Designing an antibody against MLP328, one step at a time

The target was MLP-like protein 328 (MLP328) from Arabidopsis thaliana. The site covered several neighboring strands, along with the helices and loop at their edges.

Target sequence: MATSGTYVTEVPLKGSAEKHYKRWRSENHLFPDAIGHHIQGVTIHDGEWDSHGAIKIWNYTCDGKPEVFKERREIDDENMAVTFRGLEGHVMEQLKVYDVIFQFIQKSPDDIICKITMIWEKQNDDMPEPSNYMKFVKSLAADMDDHVLKA

The starting antibody Fv, VH and VL: VH: EVQLVQSGAEVKKPGSSVKVSCKASGGTFSSYAIGWVRQAPGQGLEWMGGIIPIFGTADYAQKFQGRVTITADESTTTAYMELSGLTSDDTAVYYCARDYGWSTYGMDVWGQGTTVTVSS VL: EIVLTQSPDFQSVTPKEKVTITCRASQSIGSSLHWYQQKPDQPPKLLIKYASQSFSGVPSRFSGSGSGTDFTLTINGLEAEDAGTYYCHQSSSLPYTFGPGTKVDIK

Folding the sequences together gives this model.
Amino acid sequence: MATSGTYVTEVPLKGSAEKHYKRWRSENHLFPDAIGHHIQGVTIHDGEWDSHGAIKIWNYTCDGKPEVFKERREIDDENMAVTFRGLEGHVMEQLKVYDVIFQFIQKSPDDIICKITMIWEKQNDDMPEPSNYMKFVKSLAADMDDHVLKA
Amino acid sequence: EVQLVQSGAEVKKPGSSVKVSCKASGGTFSSYAIGWVRQAPGQGLEWMGGIIPIFGTADYAQKFQGRVTITADESTTTAYMELSGLTSDDTAVYYCARDYGWSTYGMDVWGQGTTVTVSS
Amino acid sequence: EIVLTQSPDFQSVTPKEKVTITCRASQSIGSSLHWYQQKPDQPPKLLIKYASQSFSGVPSRFSGSGSGTDFTLTINGLEAEDAGTYYCHQSSSLPYTFGPGTKVDIK
């Protein structure tokens, strides 16, 4: 029974990796409009929408339960990757490490991959692995696809 | 359904402190924010700060940083706001309000308000 | 911190007429803008959440619109009970801020 681990998955998306990356990097204020059944709110705690090291608070519904999450992001423009490092929230009651990396990779002119890497460690041996959170973040990426194309 | 009930009115002298309680009933106390908003007579609304109990730390408006302390007690589902170094400018009605996790829902449940009078 | 301004400061309006109140943010806040009504000696009451979503029990004559920096609250067919002060509030970034308020009276 693993107490820590790394999940990796790829979500196929359409269009421009740069536009998808910009949405996740800089435009989180658009998430409630775009995927409001998943994300009900995003609030800047510290920094700006597009700042490396900004702290944001997310209100979301996972498995039918409303939850809240505070993260510090790290921006890697060379790789079109943004990392959300877990600070506080419902997920942090289950996990003492929860870092999620969204990387956008252009495969062809109209096809991209969102590579999602989740680095995690349980609070204790009795906690479940975070497979539900991986399923959730995959859904965010997949459902955001149409809204980035439409914008 | 969620209700917020605040402690009663207070009359204070300049230089003292006041601590207002906000008892919540209903809902999931750990996940929603309790914010504190004050209103001086004839004036607008002013956000002082707030707390999400599961985070364990509060956030404050810069104007009140260093004078206000906001706490939450999950066992009693009660939030507290303490304001120190009172002056006549602190005479106001103090409201607690629920904001569902600092989110798009706005402040949908408000306490009845606590009048604090600071007389010189 | 995000500054909200409201226009006008005060309106005196004939019943059944349309009321328009604007709120402007000092930077983009997406749709994280909420409207409240406050009557004398009462706590504020949420009317419109997330720029345009009517809160439960709010009469259909109240509507909100806008995104980014420019927002509007509309009362389409003012009723006597609508007299009061209206505030906008942003939840895009901490600290939360309110607009200065718009007082609406019945002519």
């Amino acid at each position: 029974m693993a107490t820590s681990g790394t999940y990796v998955t790829e979500v196929p998306l359409k269009g421009s990796a740069e536009k998808h990356y910009k949405r996740w990097r800089s435009e989180n204020h658009l998430f409630p409009d775009a995927i409001g059944h998943h994300i009900q709110g995003v609030t800047i705690h510290d920094g700006e929408w597009d700042s490396h090291g900004a702290i944001k608070i997310w209100n979301y519904t996972c498995d039918g339960k409303p939850e809240v999450f505070k993260e510090r992001r790290e921006i890697d423009d060379e790789n079109m990757a943004v990392t959300f490092r877990g600070l506080e929230g419902h997920v942090m009651e289950q996990l003492k490490v929860y870092d999620v990396i969204f990387q956008f990779i252009q495969k062809s002119p109209d096809d991209i991959i969102c590579k999602i890497t989740m680095i995690w460690e349980k609070q204790n041996d009795d906690m479940p692995e975070p497979s539900n959170y991986m399923k959730f973040v995959k859904s965010l990426a997949a459902d955001m696809d149409d809204h980035v194309l439409k914008a | 359904e969620v209700q917020l009930v605040q402690s009663g009115a207070e009359v204070k002298k300049p230089g003292s402190s006041v601590k207002v309680s906000c008892k919540a009933s209903g809902g999931t106390f750990s996940s929603y924010a309790i914010g504190w908003v004050r209103q001086a007579p004839g004036q607008g609304l002013e956000w002082m700060g707030g707390i999400i109990p599961i985070f364990g730390t509060a956030d404050y408006a810069q104007k009140f940083q260093g004078r206000v302390t906001i706490t939450a007690d999950e066992s009693t589902t009660t939030a507290y706001m303490e304001l120190s170094g009172l002056t006549s400018d602190d005479t106001a009605v103090y409201y607690c309000a629920r904001d569902y996790g600092w989110s798009t829902y706005g402040m949908d449940v408000w306490g009845q308000g606590t009048t604090v009078t600071v007389s010189s | 911190e995000i500054v909200l301004t409201q226009s006008p400061d005060f309106q005196s309006v004939t019943p059944k007429e349309k009321v328009t109140i604007t709120c402007r943010a000092s930077q983009s806040i997406g749709s994280s803008l909420h409207w409240y009504q406050q009557k004398p000696d009462q706590p504020p009451k949420l009317l419109i959440k997330y720029a345009s979503q009517s809160f439960s029990g709010v009469p259909s004559r109240f509507s909100g619109s806008g995104s980014g920096t420019d927002f509007t609250l509309t009362i389409n067919g003012l009723e006597a009970e609508d007299a009061g002060t209206y505030y906008c509030h942003q939840s895009s970034s901490l600290p939360y801020t309110f607009g200065p308020g718009t007082k609406v009276d019945i002519k």

Every structure and outcome here was computed from predicted models of the interface, not measured. Binder residues carry H: or L: for the heavy or light chain, target residues have no prefix, and numbering is sequential along each chain.

At the start, H:F55 lay against I57, V68, K70, E88 and G89, while L:S92 and L:L94 formed backbone hydrogen bonds with I44. The middle of CDR-H3 made little contact. This design was the first lead.

Step 1 tried H:T104R, at a threonine that grazed Q40 and G41. For this variant, predicted binding probably deteriorated, and it was dropped. The arginine rested on Q40 and hydrogen-bonded to the backbone of P32, gains that did not explain the result.

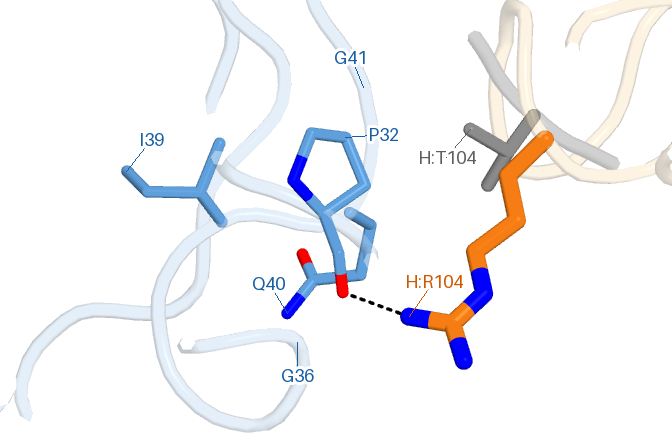
H:T104R near P32, Q40 and G41, with the old side chain gray, the new one orange and target residues blue. Throughout, dashed lines are the polar contacts of just the one model drawn; the text follows the consensus of the predictions, so the two can differ.

Step 2 combined H:F55D + H:T104L + L:G30L, replacing the phenylalanine on the I57 and V68 patch, the same threonine, and a glycine that brushed H29. The predicted effect on affinity was severely detrimental, so the lead stood. No reliable pose emerged. Putting a charge on a partly hydrophobic patch was a plausible cause, though that change was never tested alone.

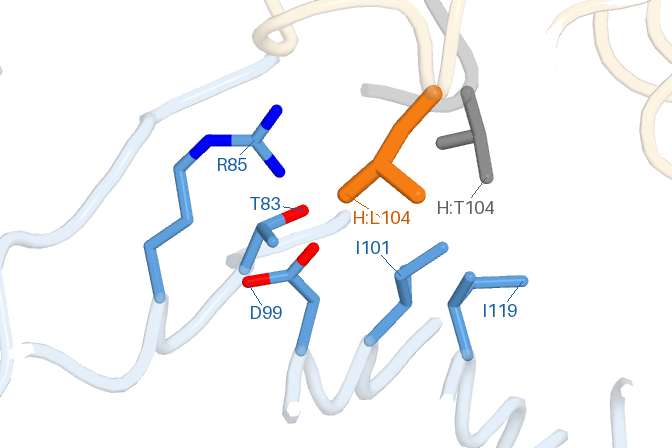
H:T104L near T83, R85 and I101, with the old binder overlaid on the new pose.

Step 3 made H:G101W + H:W102Y + H:V109I, at CDR-H3 positions without stable target contacts. Modelled binding roughly held, and the changes were not kept. H:W101 lay against Q40, N59 and P66, and H:Y102 reached T43 and I57, while H:F55 lost G89. More contact did not bring a clear advantage.

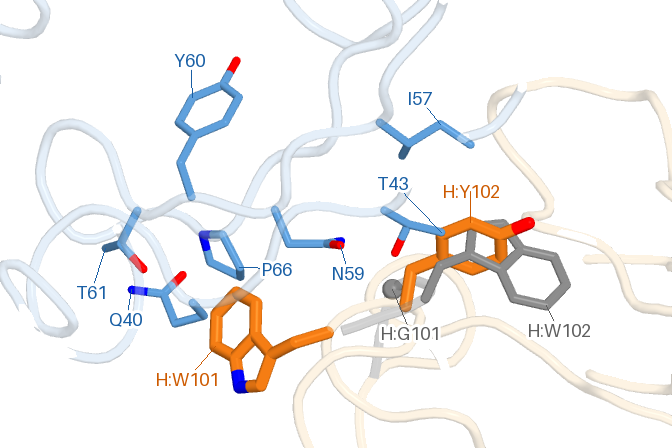
H:G101W + H:W102Y near Q40, T43, I57, N59 and P66, with the old binder overlaid on the new pose.

Step 4 changed that same idle glycine on its own, with H:G101Y. The binder was now expected to bind less readily, and the variant was set aside. Its pose was too uncertain to show why.

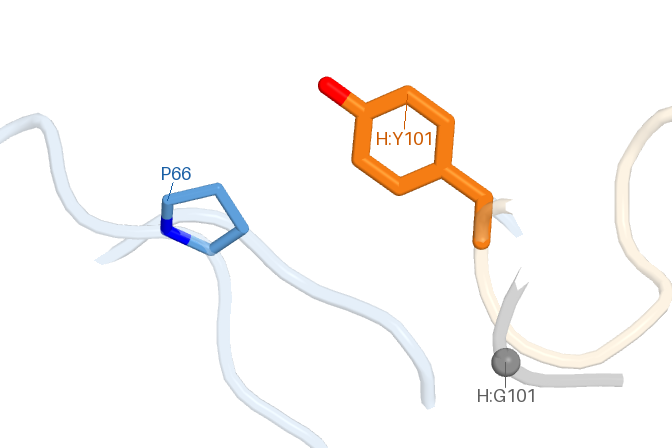
H:G101Y near P66, with the old binder overlaid on the new pose.

Step 5 tried H:G101Y + H:S103W + L:S93R. Of the old residues, only L:S93 had a steady contact, with I44. Taking on these changes brought a predicted improvement in binding, and this became the current lead. L:R93 kept I44 and added a hydrogen bond to the G47 backbone and a salt bridge with E48. The H:W103 backbone bonded to T43, while H:Y101 only skimmed Q40 and N59. Arginine plausibly suited the acidic loop, but the gain belonged to the group.

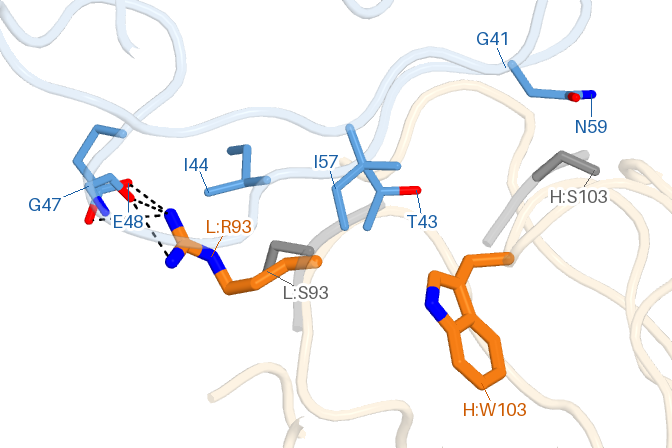
L:S93R + H:S103W near T43, I44, G47 and E48.

Step 6 made H:D99Y + H:W102G. The aspartate had no regular partner on the target, whereas the tryptophan covered N59, P66, E67, V68 and H90. Predicted binding persisted about unchanged, and the lead stayed. H:Y101 picked up Q40 and Y60, perhaps making up for the missing ring.

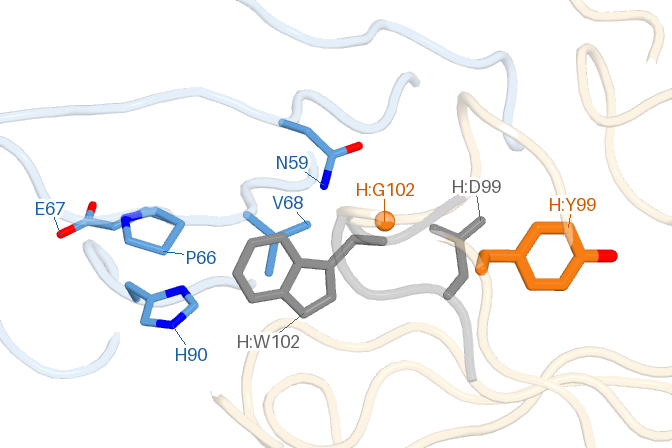
H:D99Y + H:W102G with N59, P66, V68 and H90.

Step 7 introduced H:G50W + L:S32Y, at small residues in CDR-H2 and CDR-L1 that made no lasting target contact. The computed effect on affinity was strongly detrimental, and the pair was discarded. Without a dependable pose, the cause remained unclear.

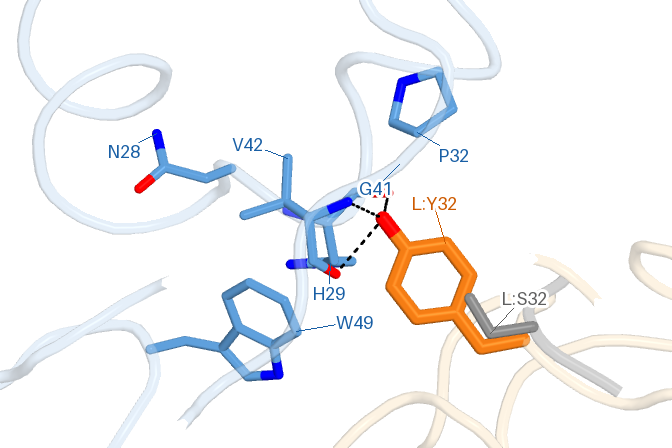
L:S32Y near N28, H29, V42 and W49.

Step 8 tried H:S30R + H:G50W + L:S32Y, adding a change at an equally unengaged CDR-H1 serine. Predicted binding held near that of the current lead, which remained in place. H:R30 formed a salt bridge with E93, H:W50 met I57, and L:Y32 settled against H29, V42 and W49. Only H:S30R separated this design from the previous one, suggesting that its salt bridge helped anchor the complex.

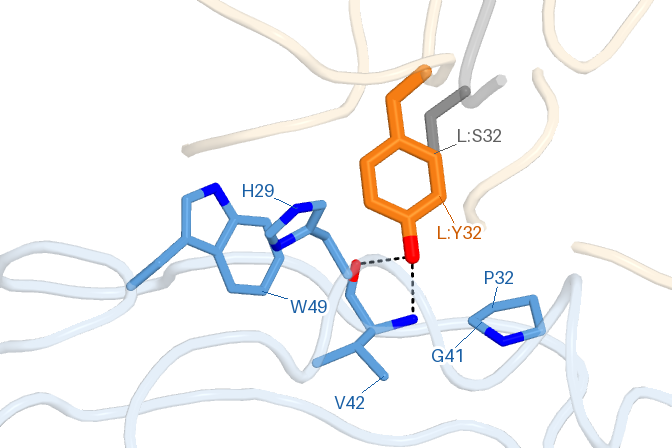
L:S32Y near H29, P32, V42 and W49.

Step 9 combined H:S30R + H:W102G + L:G30S + L:S31R. The tryptophan still covered the patch around V68, L:S31 grazed D33, and the other two had no steady contacts. The binder was now predicted to bind far more readily, and it became the current lead. H:R30 paired with E93 and L:R31 with D33, L:S30 touched H29, and the H:G102 backbone hydrogen-bonded to N59. Matching acidic residues in two separate helices probably helped, although no single change could claim the gain.

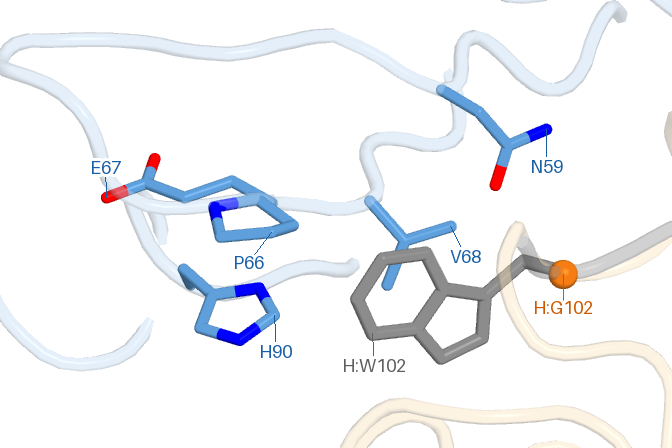
H:W102G near N59, P66, E67, V68 and H90.

Step 10 made H:D59Q + L:S91T. The aspartate hydrogen-bonded to H45, and the serine's backbone to T43. Adopting the pair meant a large predicted loss of binding, so it was rejected. Both bonds survived, but H:Y101 and H:G102 lost their backbone bonds to N59. A shift in CDR-H3 may have mattered, since contacts at the changed positions did not explain the loss.

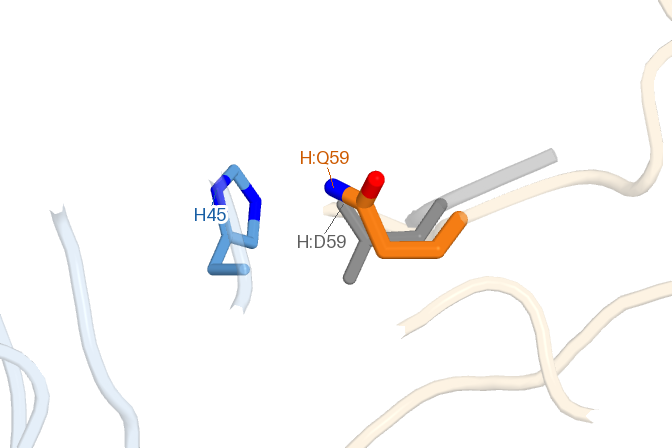
H:D59Q beside H45.

Step 11 tried H:T104S + L:S32Y. By now the threonine touched G41 and hydrogen-bonded to N59, while L:S32 remained unengaged. For this variant, modelled binding stayed much the same, and it was not kept. H:S104 preserved the threonine's contacts, suggesting the methyl group was dispensable. L:Y32 reached H29 and the V42 backbone without evident benefit.

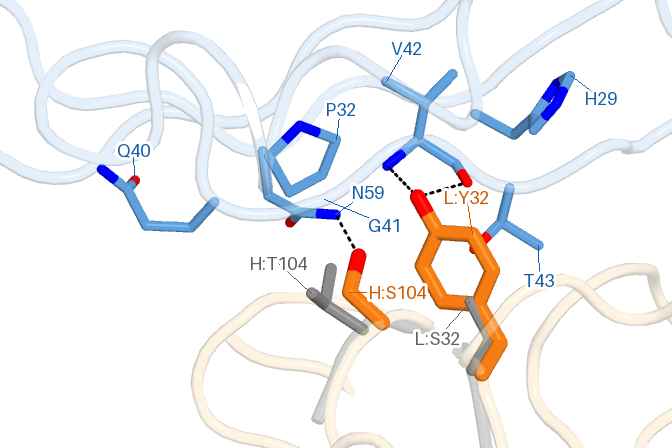
H:T104S + L:S32Y near H29, G41, V42 and N59.

Step 12 tested H:G50W alone, where the glycine still lacked a target partner. Essentially no effect on affinity was expected, and the lead stood. The tryptophan leaned on I57, but H:S31 lost H90 and H:I52 lost V68, possibly an even trade.

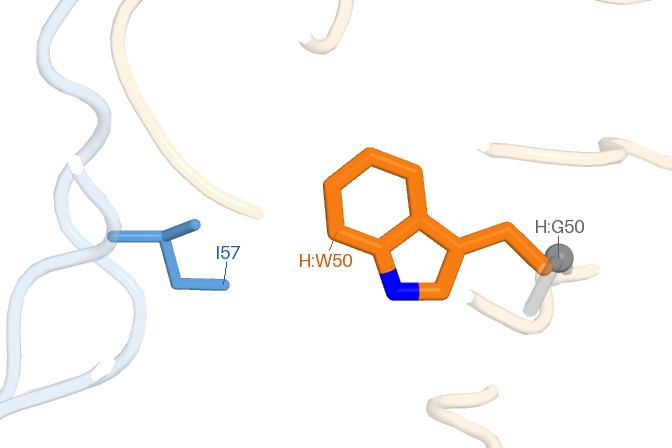
H:G50W beside I57.

Step 13 returned to H:G50W + L:S32Y, with neither old residue in steady contact. Predicted binding improved, making this the current lead. L:Y32 rested on H29 and hydrogen-bonded to the backbones of H29 and V42, while H:W50 only brushed I57. The same pair had fared very badly in step 7. The changes from step 9 had perhaps steadied a pose that could accommodate both rings.

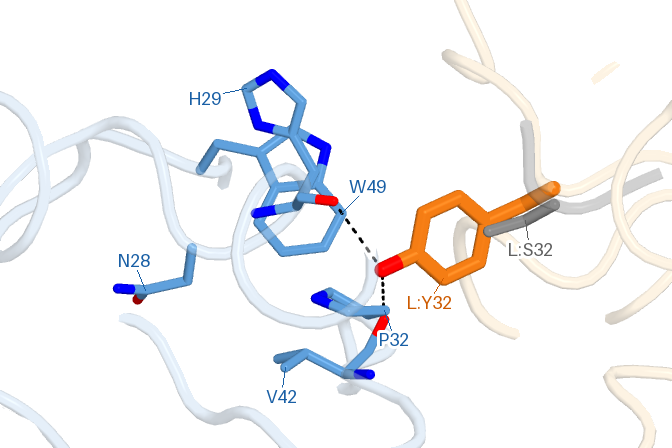
L:S32Y near N28, H29, P32, V42 and W49.

Step 14 made H:T104S alone, at a threonine that no longer held a stable contact. The binder was expected to bind about as before, and the change was left out. The serine merely grazed Q40, consistent with a minor role.

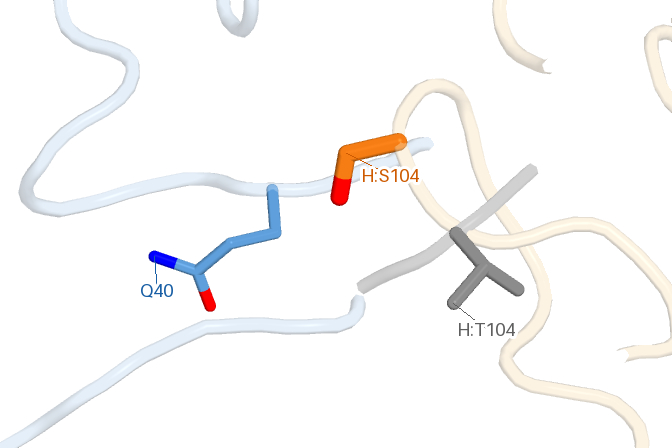
H:T104S near Q40.

Step 15 tried H:Y100S + H:T104S, replacing that threonine and a tyrosine that lightly touched P66. Taking on both produced no real change in predicted binding, and the lead stayed. H:S100 made no steady contact, so the ring had probably contributed little in this design.

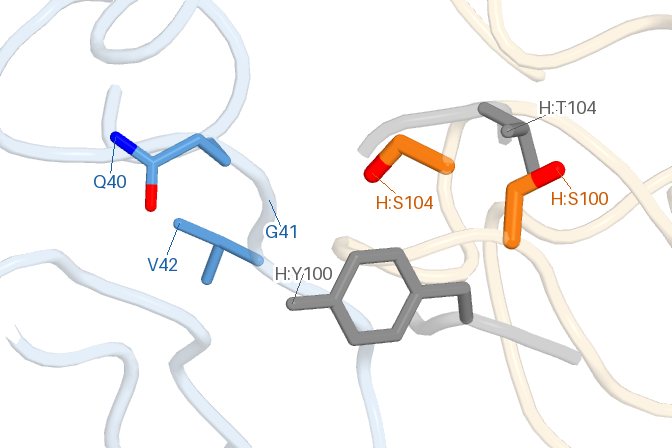
H:Y100S + H:T104S with Q40, G41 and V42, the old binder overlaid on the new pose.

Step 16 paired H:D99Y + H:T104S, at two residues without firm target contacts. For this variant, predicted binding improved slightly, and it became the current lead. H:Y99 still had no steady partner, H:S104 skimmed P32, Q40, G41 and V42, and H:W103 gained W58. Comparison with step 14 pointed to H:D99Y, perhaps acting through loop shape, although it had brought no net gain alongside H:W102G in step 6.

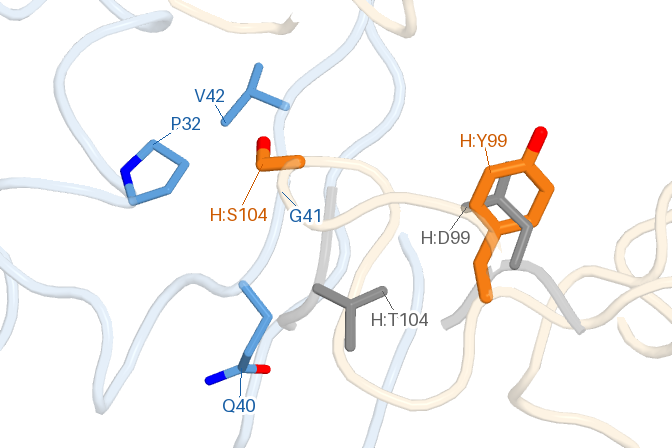
H:D99Y + H:T104S with P32, Q40, G41 and V42, the old binder overlaid on the new pose.

That design was the best overall, with a confidently modelled interface and far better predicted binding than the start. It carried H:S30R + H:G50W + H:D99Y + H:G101Y + H:W102G + H:S103W + H:T104S and L:G30S + L:S31R + L:S32Y + L:S93R.

Final sequence: VH: EVQLVQSGAEVKKPGSSVKVSCKASGGTFRSYAIGWVRQAPGQGLEWMGWIIPIFGTADYAQKFQGRVTITADESTTTAYMELSGLTSDDTAVYYCARYYYGWSYGMDVWGQGTTVTVSS VL: EIVLTQSPDFQSVTPKEKVTITCRASQSISRYLHWYQQKPDQPPKLLIKYASQSFSGVPSRFSGSGSGTDFTLTINGLEAEDAGTYYCHQSSRLPYTFGPGTKVDIK

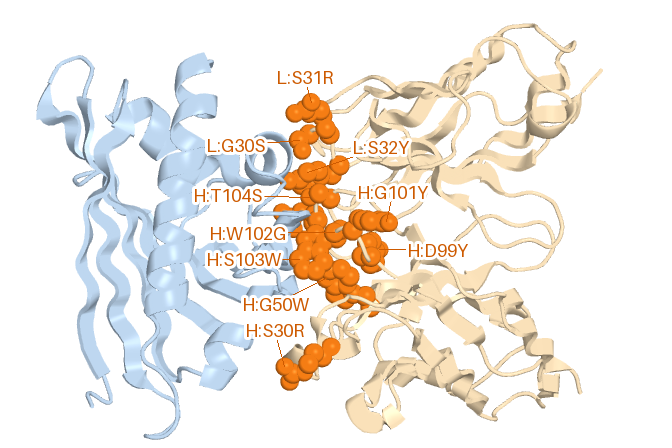
The whole final complex, with the target pale blue, the binder pale orange and side chains that differ from the start as orange spheres.

The predictions favored aromatic side chains across the target's strands, with H:F55 on the patch around I57, V68 and K70, and H:W103 over T43, I57, W58 and N59. Around them, they favored arginines facing acidic residues: H:R30 at E93, L:R31 at D33 and L:R93 at E48. The CDR-L3 backbone held T43 and I44, H:D59 bonded to H45, and L:Y32 at H29 helped together with H:W50 once the step 9 changes were in place.

They argued against the combination that put aspartate at H:55, the mild-looking pair H:D59Q + L:S91T, and probably arginine at H:104. They also discouraged adding large rings simply because a position looked unused, since those at H:50, H:101 and L:32 appeared in better designs only in particular combinations.